# A nanobody on the helical face of a DUF309 protein

The surface this nanobody covers is almost entirely helical, with hydrophobic side chains set among acidic and basic ones. It belongs to a DUF309 domain-containing protein from Nautiliaceae. All structures and binding outcomes here come from a model, and none has been measured.

Target sequence: MNEFEKYKQYIINGQYFEAHEVLEEVWQELRKTDDEIQWAYKGLINAAVAMELKKRKRKEEVYKMVWGNFEKYRKFYELSEEIKKTAEFAEKYKPF

Starting nanobody: EVQLVESGGGLVQAGGSLRLSCVASGIDDELEYMAWYRQPPGNERDWVATITPRRTYYADSVKGRFTVSRDNAKNTLYLQMNSLEPEDTATYYCWDRFNQIWGQGTLVTVSS

Backbone model:
Amino acid sequence: MNEFEKYKQYIINGQYFEAHEVLEEVWQELRKTDDEIQWAYKGLINAAVAMELKKRKRKEEVYKMVWGNFEKYRKFYELSEEIKKTAEFAEKYKPF
Amino acid sequence: EVQLVESGGGLVQAGGSLRLSCVASGIDDELEYMAWYRQPPGNERDWVATITPRRTYYADSVKGRFTVSRDNAKNTLYLQMNSLEPEDTATYYCWDRFNQIWGQGTLVTVSS
């Protein structure tokens, strides 16, 4: 099961911390490169963090701001069909 | 309410060492994702190091010279900085991802 399948499964299970972790490990190496796919990973990570912040009952303004970072990178979700579908999945879990 | 307070900054000569501390208070859960960032004078805030429950990550510019660690009993994040260079001069901030909060920073000045 690849990292995007794990991400989606964790989100289905309400394990948003684990969802962000699975992409974080890949993103930490990507952020050192010029590969623009790093921004797609960062966006999906922020979606999971926003879901987790709501689960932890943080203020709505805080997790709305973090979700805004998911939206900021929207153009990069077109880099592959798998990423595009993962972002569409994440959108269904928008925490507000 | 969560607060992060950095300390340990100061003036140090090139080649020297310094240890920064970041004390967290008001935490209801464990420190899970913490990071150090730095803002050089007149520049944007740059990522330095991240510590997670499983591993640590470093920017290439500091790898091998800086070490991030934590003491969960004291709710304290550390940054050990060795072999300091003038380019390391910056205000250093700690950050907590899942509380979405920054410390106020501690200034490190590295002189030639």
């Amino acid at each position: 099961m690849n990292e995007f399948e794990k991400y989606k499964q964790y989100i289905i299970n309400g394990q948003y911390f684990e969802a962000h972790e699975v992409l974080e490990e890949v993103w930490q190496e990507l952020r050192k490169t010029d590969d623009e796919i790093q921004w797609a990973y960062k966006g999906l990570i922020n979606a999971a963090v926003a879901m987790e912040l709501k689960k932890r009952k943080r203020k709505e303004e805080v997790y709305k701001m973090v979700w805004g970072n998911f939206e900021k990178y929207r153009k990069f979700y077109e880099l592959s069909e798998e990423i595009k579908k993962t972002a569409e999945f994440a959108e269904k879990y928008k925490p507000f | 309410e969560v607060q992060l307070v950095e300390s340990g900054g100061g003036l140090v000569q090139a080649g020297g060492s310094l240890r920064l501390s970041c004390v967290a208070s008001g935490i209801d859960d464990e420190l899970e994702y913490m990071a150090w960032y730095r803002q050089p004078p007149g520049n944007e805030r740059d990522w330095v190091a991240t510590i997670t429950p499983r591993r640590t990550y470093y920017a290439d510019s500091v790898k091998g010279r800086f070490t991030v660690s934590r003491d969960n009993a004291k709710n304290t994040l550390y940054l050990q900085m060795n072999s300091l260079e003038p380019e390391d001069t910056a205000t250093y901030y700690c950050w907590d991802r899942f509380n979405q909060i920054w410390g106020q920073g501690t200034l490190v000045t590295v002189s030639s």

Numbering is sequential along each chain and follows no antibody scheme. Each trial makes replacements in the template, the best design so far, and is compared with it. Replacement positions always refer to the binder.

## CDR3 and CDR2 against the helices

Trial 1. Binder R97, in CDR3, hydrogen-bonds to target H20, packs against H20 and V49, and forms a salt bridge with E24. What does R to I at position 97 do?

Prediction: Computed binding goes down sharply, and the model finds no reliable placement for the binder. A branched hydrocarbon probably suits this partly polar site poorly.

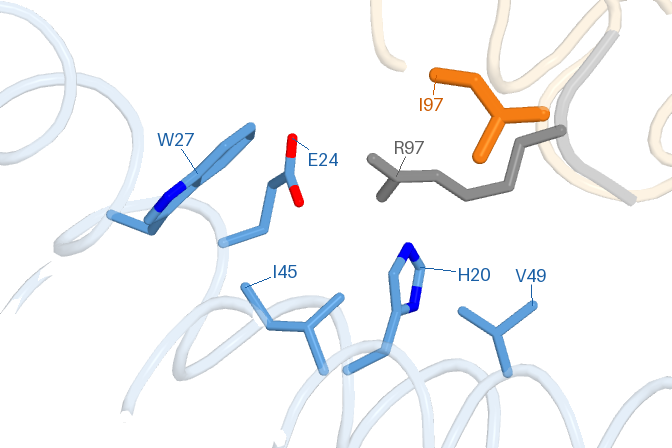
R to I at position 97, overlaid on the template's pose near target H20, E24 and V49, with the old side chain gray, the new one orange and target residues blue. The close-ups each come from a single predicted structure, whose polar contacts are dashed; some don't hold up in repeat predictions, and the text doesn't count them.

Trial 2. Binder T50, in CDR2, only grazes target Q28 and R31. How does T to N at position 50 fare?

Prediction: It is disfavored by the calculation. Binder N50 gains a hydrogen bond to target Q28, so the contacts do not explain the loss.

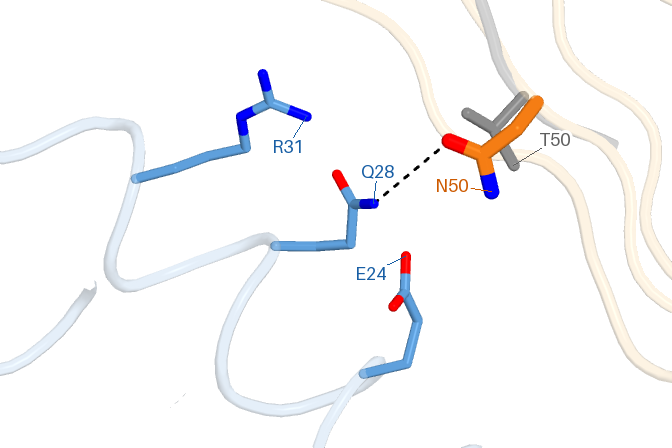
T to N at position 50, with target E24, Q28 and R31.

Trial 3. Binder Y58, in CDR2, brushes target K32. Binder F98, in CDR3, lies against target F17, H20, V49, E52 and R56, with a backbone hydrogen bond to target R58. What follows from Y to R at position 58 plus F to W at position 98?

Prediction: The pair is predicted to be neutral. The new arginine still hardly meets target K32, while the tryptophan keeps every phenylalanine contact and adds target L53. The site appears to have room for a larger ring.

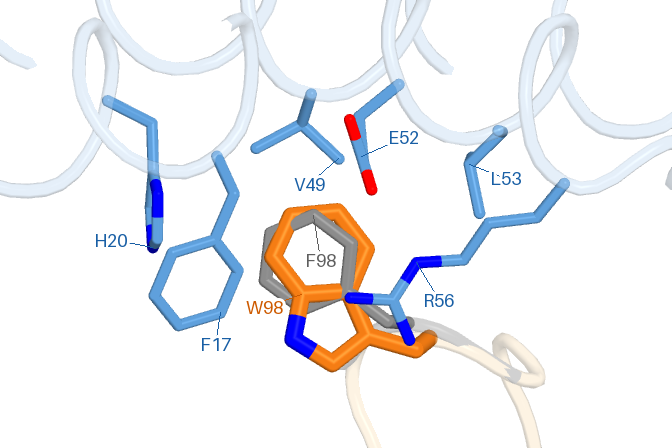
F to W at position 98, with target F17, H20, V49, E52, L53 and R56.

Trial 4. Binder R97 contacts target H20 and V49 and pairs with E24. What happens with R to D at position 97?

Prediction: Computed binding stays about level, although the aspartate loses those contacts and sits near the like-charged target E24. Elsewhere, binder Y37, W47 and T50 gain contacts with target R31, K32 and Q28, respectively, while binder E32 and D60 lose salt bridges. This rearrangement may compensate, so the arginine's salt bridge is not indispensable. The template is unchanged.

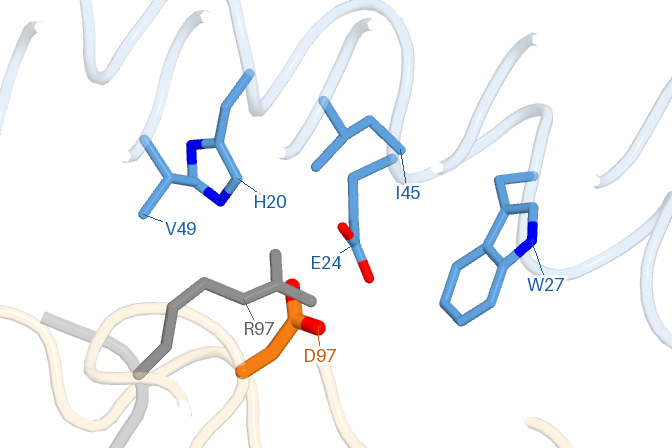
R to D at position 97, with target H20, E24, W27, I45 and V49.

Trial 5. In CDR2, binder R54 lightly touches target E21 and E25, and binder Y57 rests on target Q28. What is the effect of R to H at position 54 with Y to S at position 57?

Prediction: The combination is predicted to impair binding. The histidine only skims target E21 and the serine only skims Q28, which binder W47 now packs against. Losing the ring or the positive charge could each be responsible.

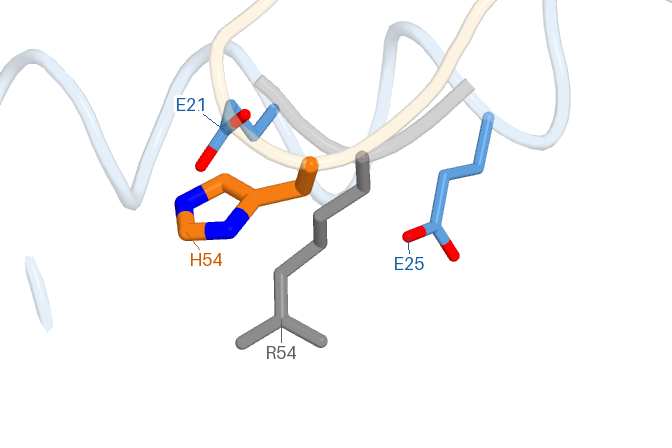
R to H at position 54, with target E21 and E25.

Trial 6. Binder R97 and F98 together cover target F17, H20, E24, V49, E52 and R56. How does the model treat R to Q at position 97 with F to I at position 98?

Prediction: The pair is strongly disfavored, and no dependable complex emerges. Two broadly contacting side chains shrink at once, so their shares of the loss cannot be separated.

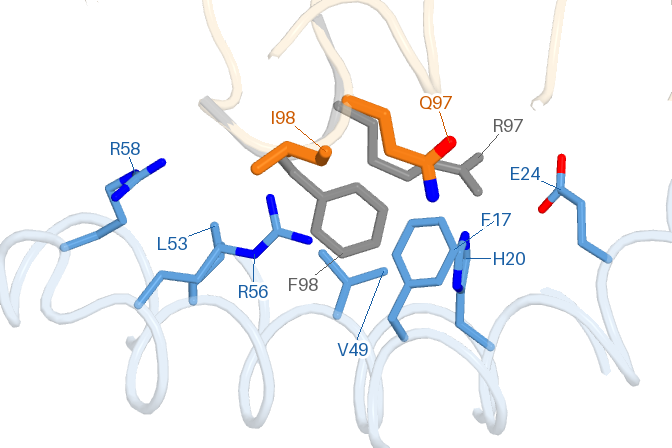
R to Q at position 97 and F to I at position 98, overlaid on the template's pose near target F17, H20, E24, V49 and R56.

## CDR1 and the other binding loops

Trial 7. Binder Y33, in CDR1, packs against target E24. What does Y to P at position 33 bring?

Prediction: It is predicted to be deleterious. The proline contacts target H20 instead, and binder R97 loses its hydrogen bond to that histidine, among other gains and losses. Proline removes the ring and constrains the backbone, which may unsettle neighboring contacts.

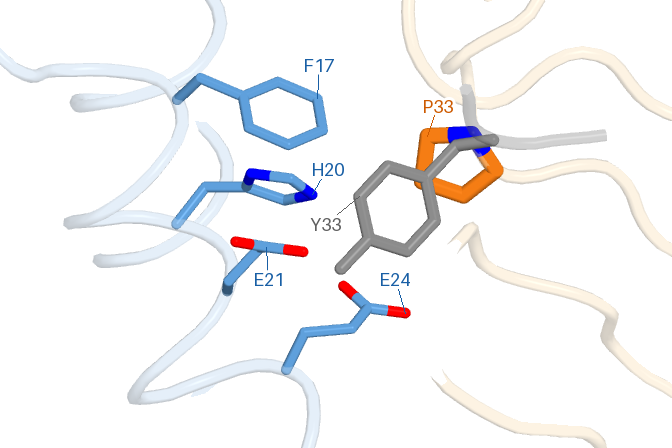
Y to P at position 33, with target F17, H20, E21 and E24.

Trial 8. Binder L31, in CDR1, has no lasting target contact, and binder N99, in CDR3, hydrogen-bonds to target R58. What comes of L to Y at position 31 with N to E at position 99?

Prediction: Computed binding goes up, and both replacements enter the template. Binder E99 forms a salt bridge with target R58, while binder Y31 makes no consistent contact. The charge pairing is chemically reasonable, but neither replacement can be credited alone.

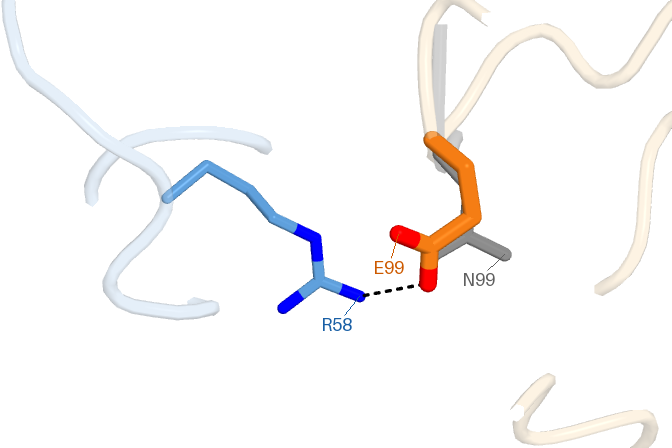
N to E at position 99, with target R58.

Trial 9. Binder Y57 lies against target Q28. What does Y to S at position 57 do by itself?

Prediction: It is predicted to impair binding severely. The serine hydrogen-bonds to target Q28, but that small contact apparently cannot substitute for a broad ring against the glutamine.

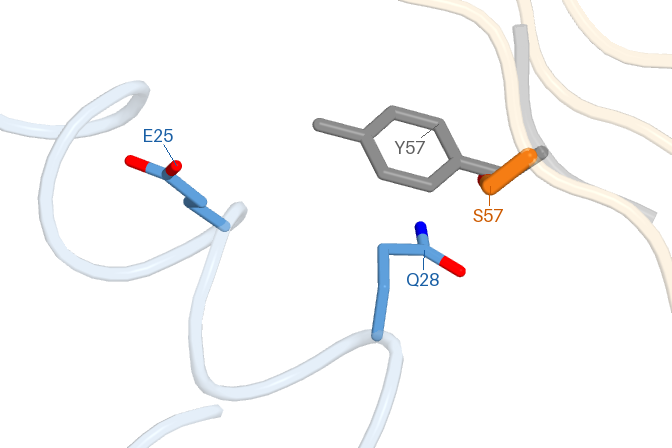
Y to S at position 57, with target E25 and Q28.

Trial 10. Binder R97 still spans target H20, E24 and V49. How does R to H at position 97 compare?

Prediction: Computed binding falls steeply. The histidine hydrogen-bonds to target E24 and packs against E24 and W27, abandoning H20 and V49. Binder Y33 trades hydrogen bonds with target E24 and Q28 for one with E21, and binder E32 ends up near that same acidic E21. Since aspartate was tolerated, this disturbance seems a likelier cause than the missing positive charge alone.

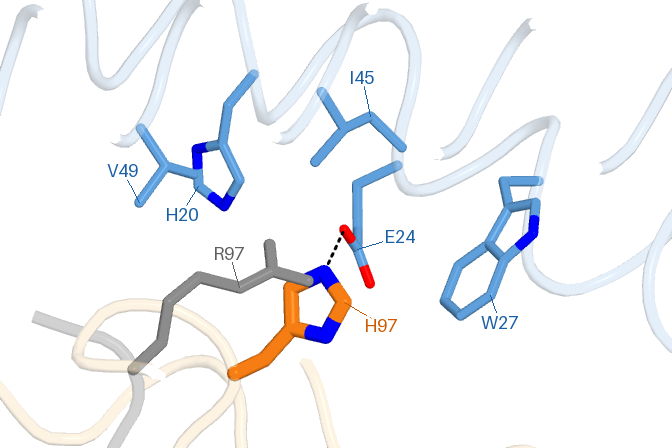
R to H at position 97, with target H20, E24, W27, I45 and V49.

Trial 11. Binder F98 sits among target F17, H20, V49, E52 and R56. What is the result of F to D at position 98?

Prediction: It is predicted to be highly deleterious, leaving the binder without a credible position. Aspartate probably fails because it removes the aromatic surface and brings a negative charge toward hydrophobic side chains and target E52.

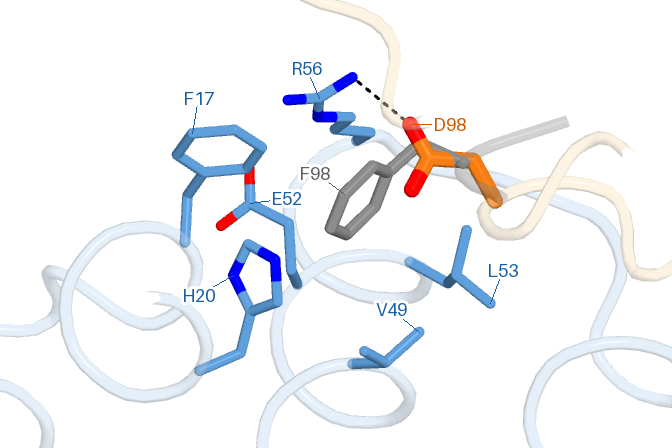
F to D at position 98, with target F17, H20, V49, E52, L53 and R56.

Trial 12. In the current template, binder E32, in CDR1, makes no persistent target contact. What about E to F at position 32?

Prediction: It is favored by the calculation and joins the template. The phenylalanine only brushes target F17, but binder Y31 gains a backbone hydrogen bond to target R56, while binder Q100 loses contact with target M65. The benefit may come from how CDR1 settles, or from removing an unpaired charge.

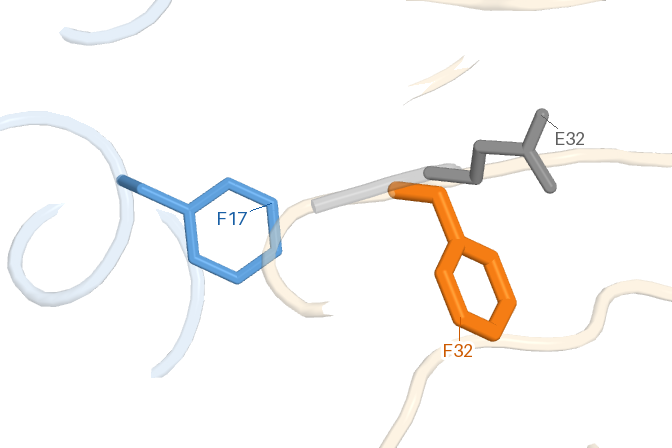
E to F at position 32, with target F17.

## Around the aromatic site and the charged rim

Trial 13. Binder Q100, in CDR3, packs against target V62 and V66. Where does Q to D at position 100 lead?

Prediction: Computed binding drops a long way, with no trustworthy bound arrangement. A shorter, charged side chain is probably a poor partner for two valines.

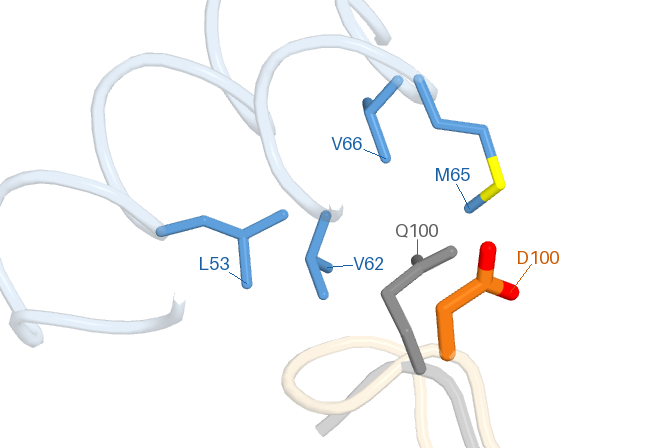
Q to D at position 100, overlaid on the template's pose near target L53, V62, M65 and V66.

Trial 14. Binder F98 retains its place against target F17, H20, V49, E52 and R56. What does F to Y at position 98 change?

Prediction: It is predicted to be neutral and is not kept. Tyrosine preserves those contacts, reaches target L53 and hydrogen-bonds to H20, while binder R97 stops packing on H20. The ring seems to be what counts, with no net return from the hydroxyl.

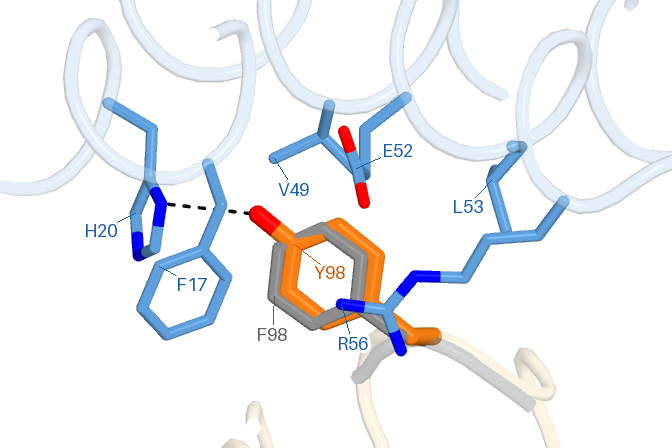
F to Y at position 98, with target F17, H20, V49, E52, L53 and R56.

Trial 15. Binder R54 now forms salt bridges with target E21 and E25, and binder Y57 covers target Q28. What happens with R to I at position 54 plus Y to R at position 57?

Prediction: The calculation heavily disfavors the pair and cannot place the binder with confidence. Losing the tyrosine may be enough, as trial 9 suggests, although the lost salt bridges could also contribute.

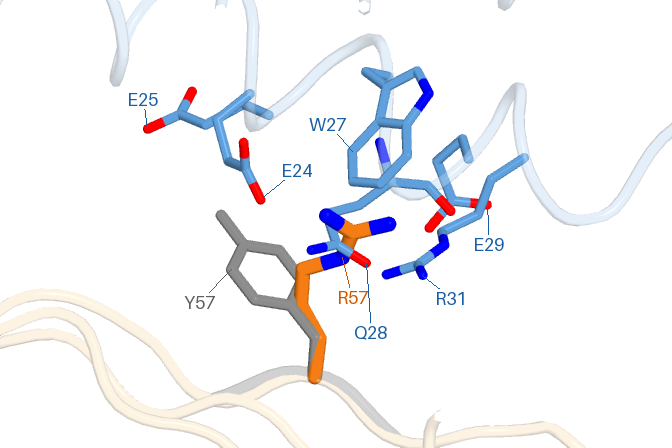
Y to R at position 57, overlaid on the template's pose near target E24, E25, Q28 and R31.

Trial 16. Binder M34, in CDR1, has no regular contact with the target. What does M to Q at position 34 do?

Prediction: It is predicted to improve binding and is carried forward. The glutamine makes no regular contact either, but binder D29 gains packing on target R56 and salt bridges with target R56 and R58. The effect is probably indirect, through the shape of CDR1.

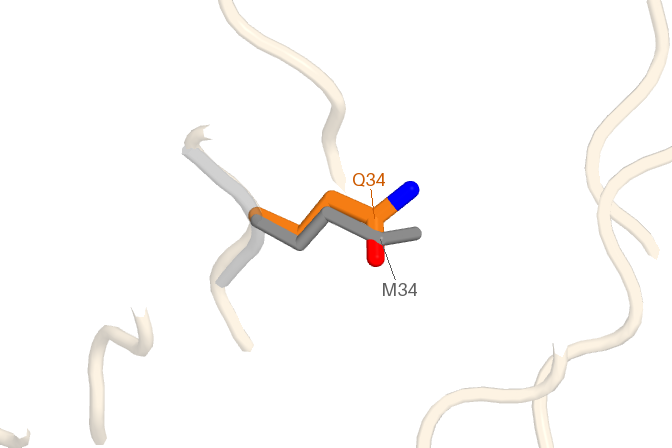
M to Q at position 34, with no target residue close enough to be drawn.

Trial 17. Binder E99 packs against target R58 and forms a salt bridge with it. How does E to R at position 99 fare?

Prediction: Computed binding is essentially unchanged, and the template keeps E99. The arginine still packs against target R58 despite their like charges, and binder Q100 swaps target M65 for L53. The salt bridge thus appears to matter little, which cautions against crediting it for trial 8.

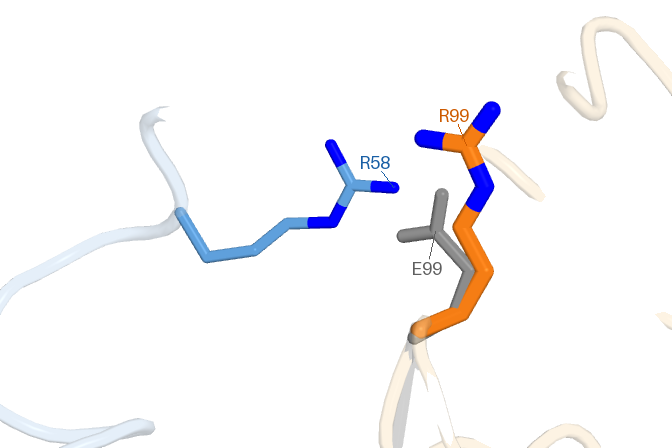
E to R at position 99, with target R58.

Trial 18. Binder Y31 now packs against target F17, with a backbone hydrogen bond to R56, and binder R97 engages target H20, E24 and V49. What follows from Y to L at position 31 with R to L at position 97?

Prediction: The pair is predicted to impair binding greatly. Binder L31 keeps both contacts, whereas binder L97 retains only target V49. This points toward position 97, as with isoleucine in trial 1, though the two replacements are not separated here.

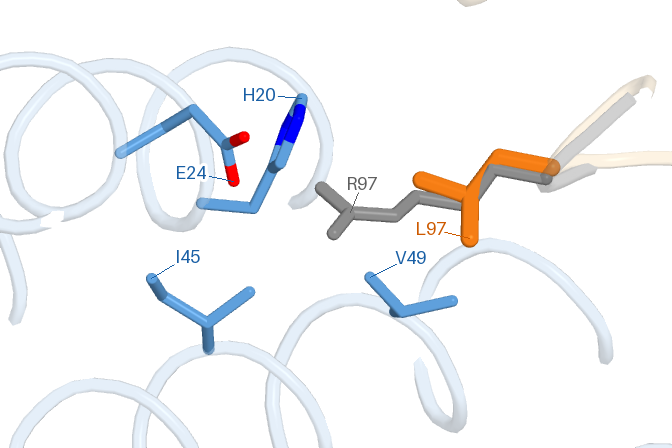
R to L at position 97, with target H20, E24, I45 and V49.

## The interface as a whole

The best design is the template from trial 16. It carries L to Y at position 31, E to F at position 32, M to Q at position 34 and N to E at position 99. Its computed binding is far above that of the start, and its interface is modelled with confidence.

Final nanobody: EVQLVESGGGLVQAGGSLRLSCVASGIDDEYFYQAWYRQPPGNERDWVATITPRRTYYADSVKGRFTVSRDNAKNTLYLQMNSLEPEDTATYYCWDRFEQIWGQGTLVTVSS

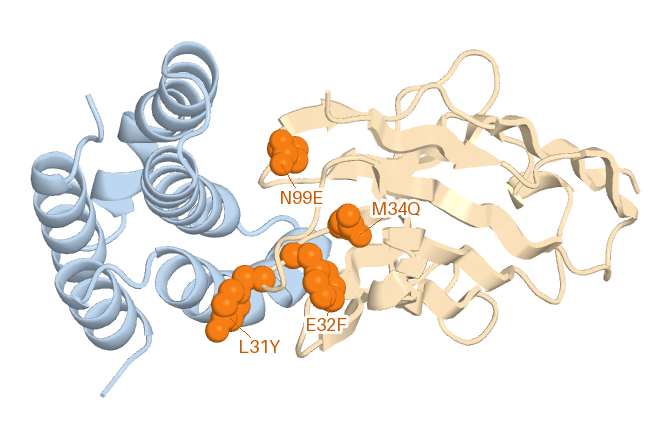
The final complex, with the target pale blue, the binder pale orange and side chains that differ from the start as orange spheres.

The predictions favor an aromatic ring at binder position 98, against target F17, H20, V49 and their neighbors. Phenylalanine and tyrosine both serve, as does tryptophan in the one combination tried. They also favor binder Y57 on target Q28, binder Y33 on target E24, and binder Q100 against target V62, M65 and V66. At binder position 97, arginine reaches both polar and hydrophobic partners, and only aspartate matches it among the alternatives tried, with a rearranged interface.

In CDR1, the calculation prefers binder F32 and Q34, probably for helping binder Y31 and D29 meet target R56 and R58. Binder position 99 accepts either charge.

The predictions argue against aliphatic side chains or histidine at binder position 97, aspartate at 98 or 100, serine at 57, proline at 33 and asparagine at 50. On this surface they favor preserving broad packing, and an added hydrogen bond does not by itself raise computed binding.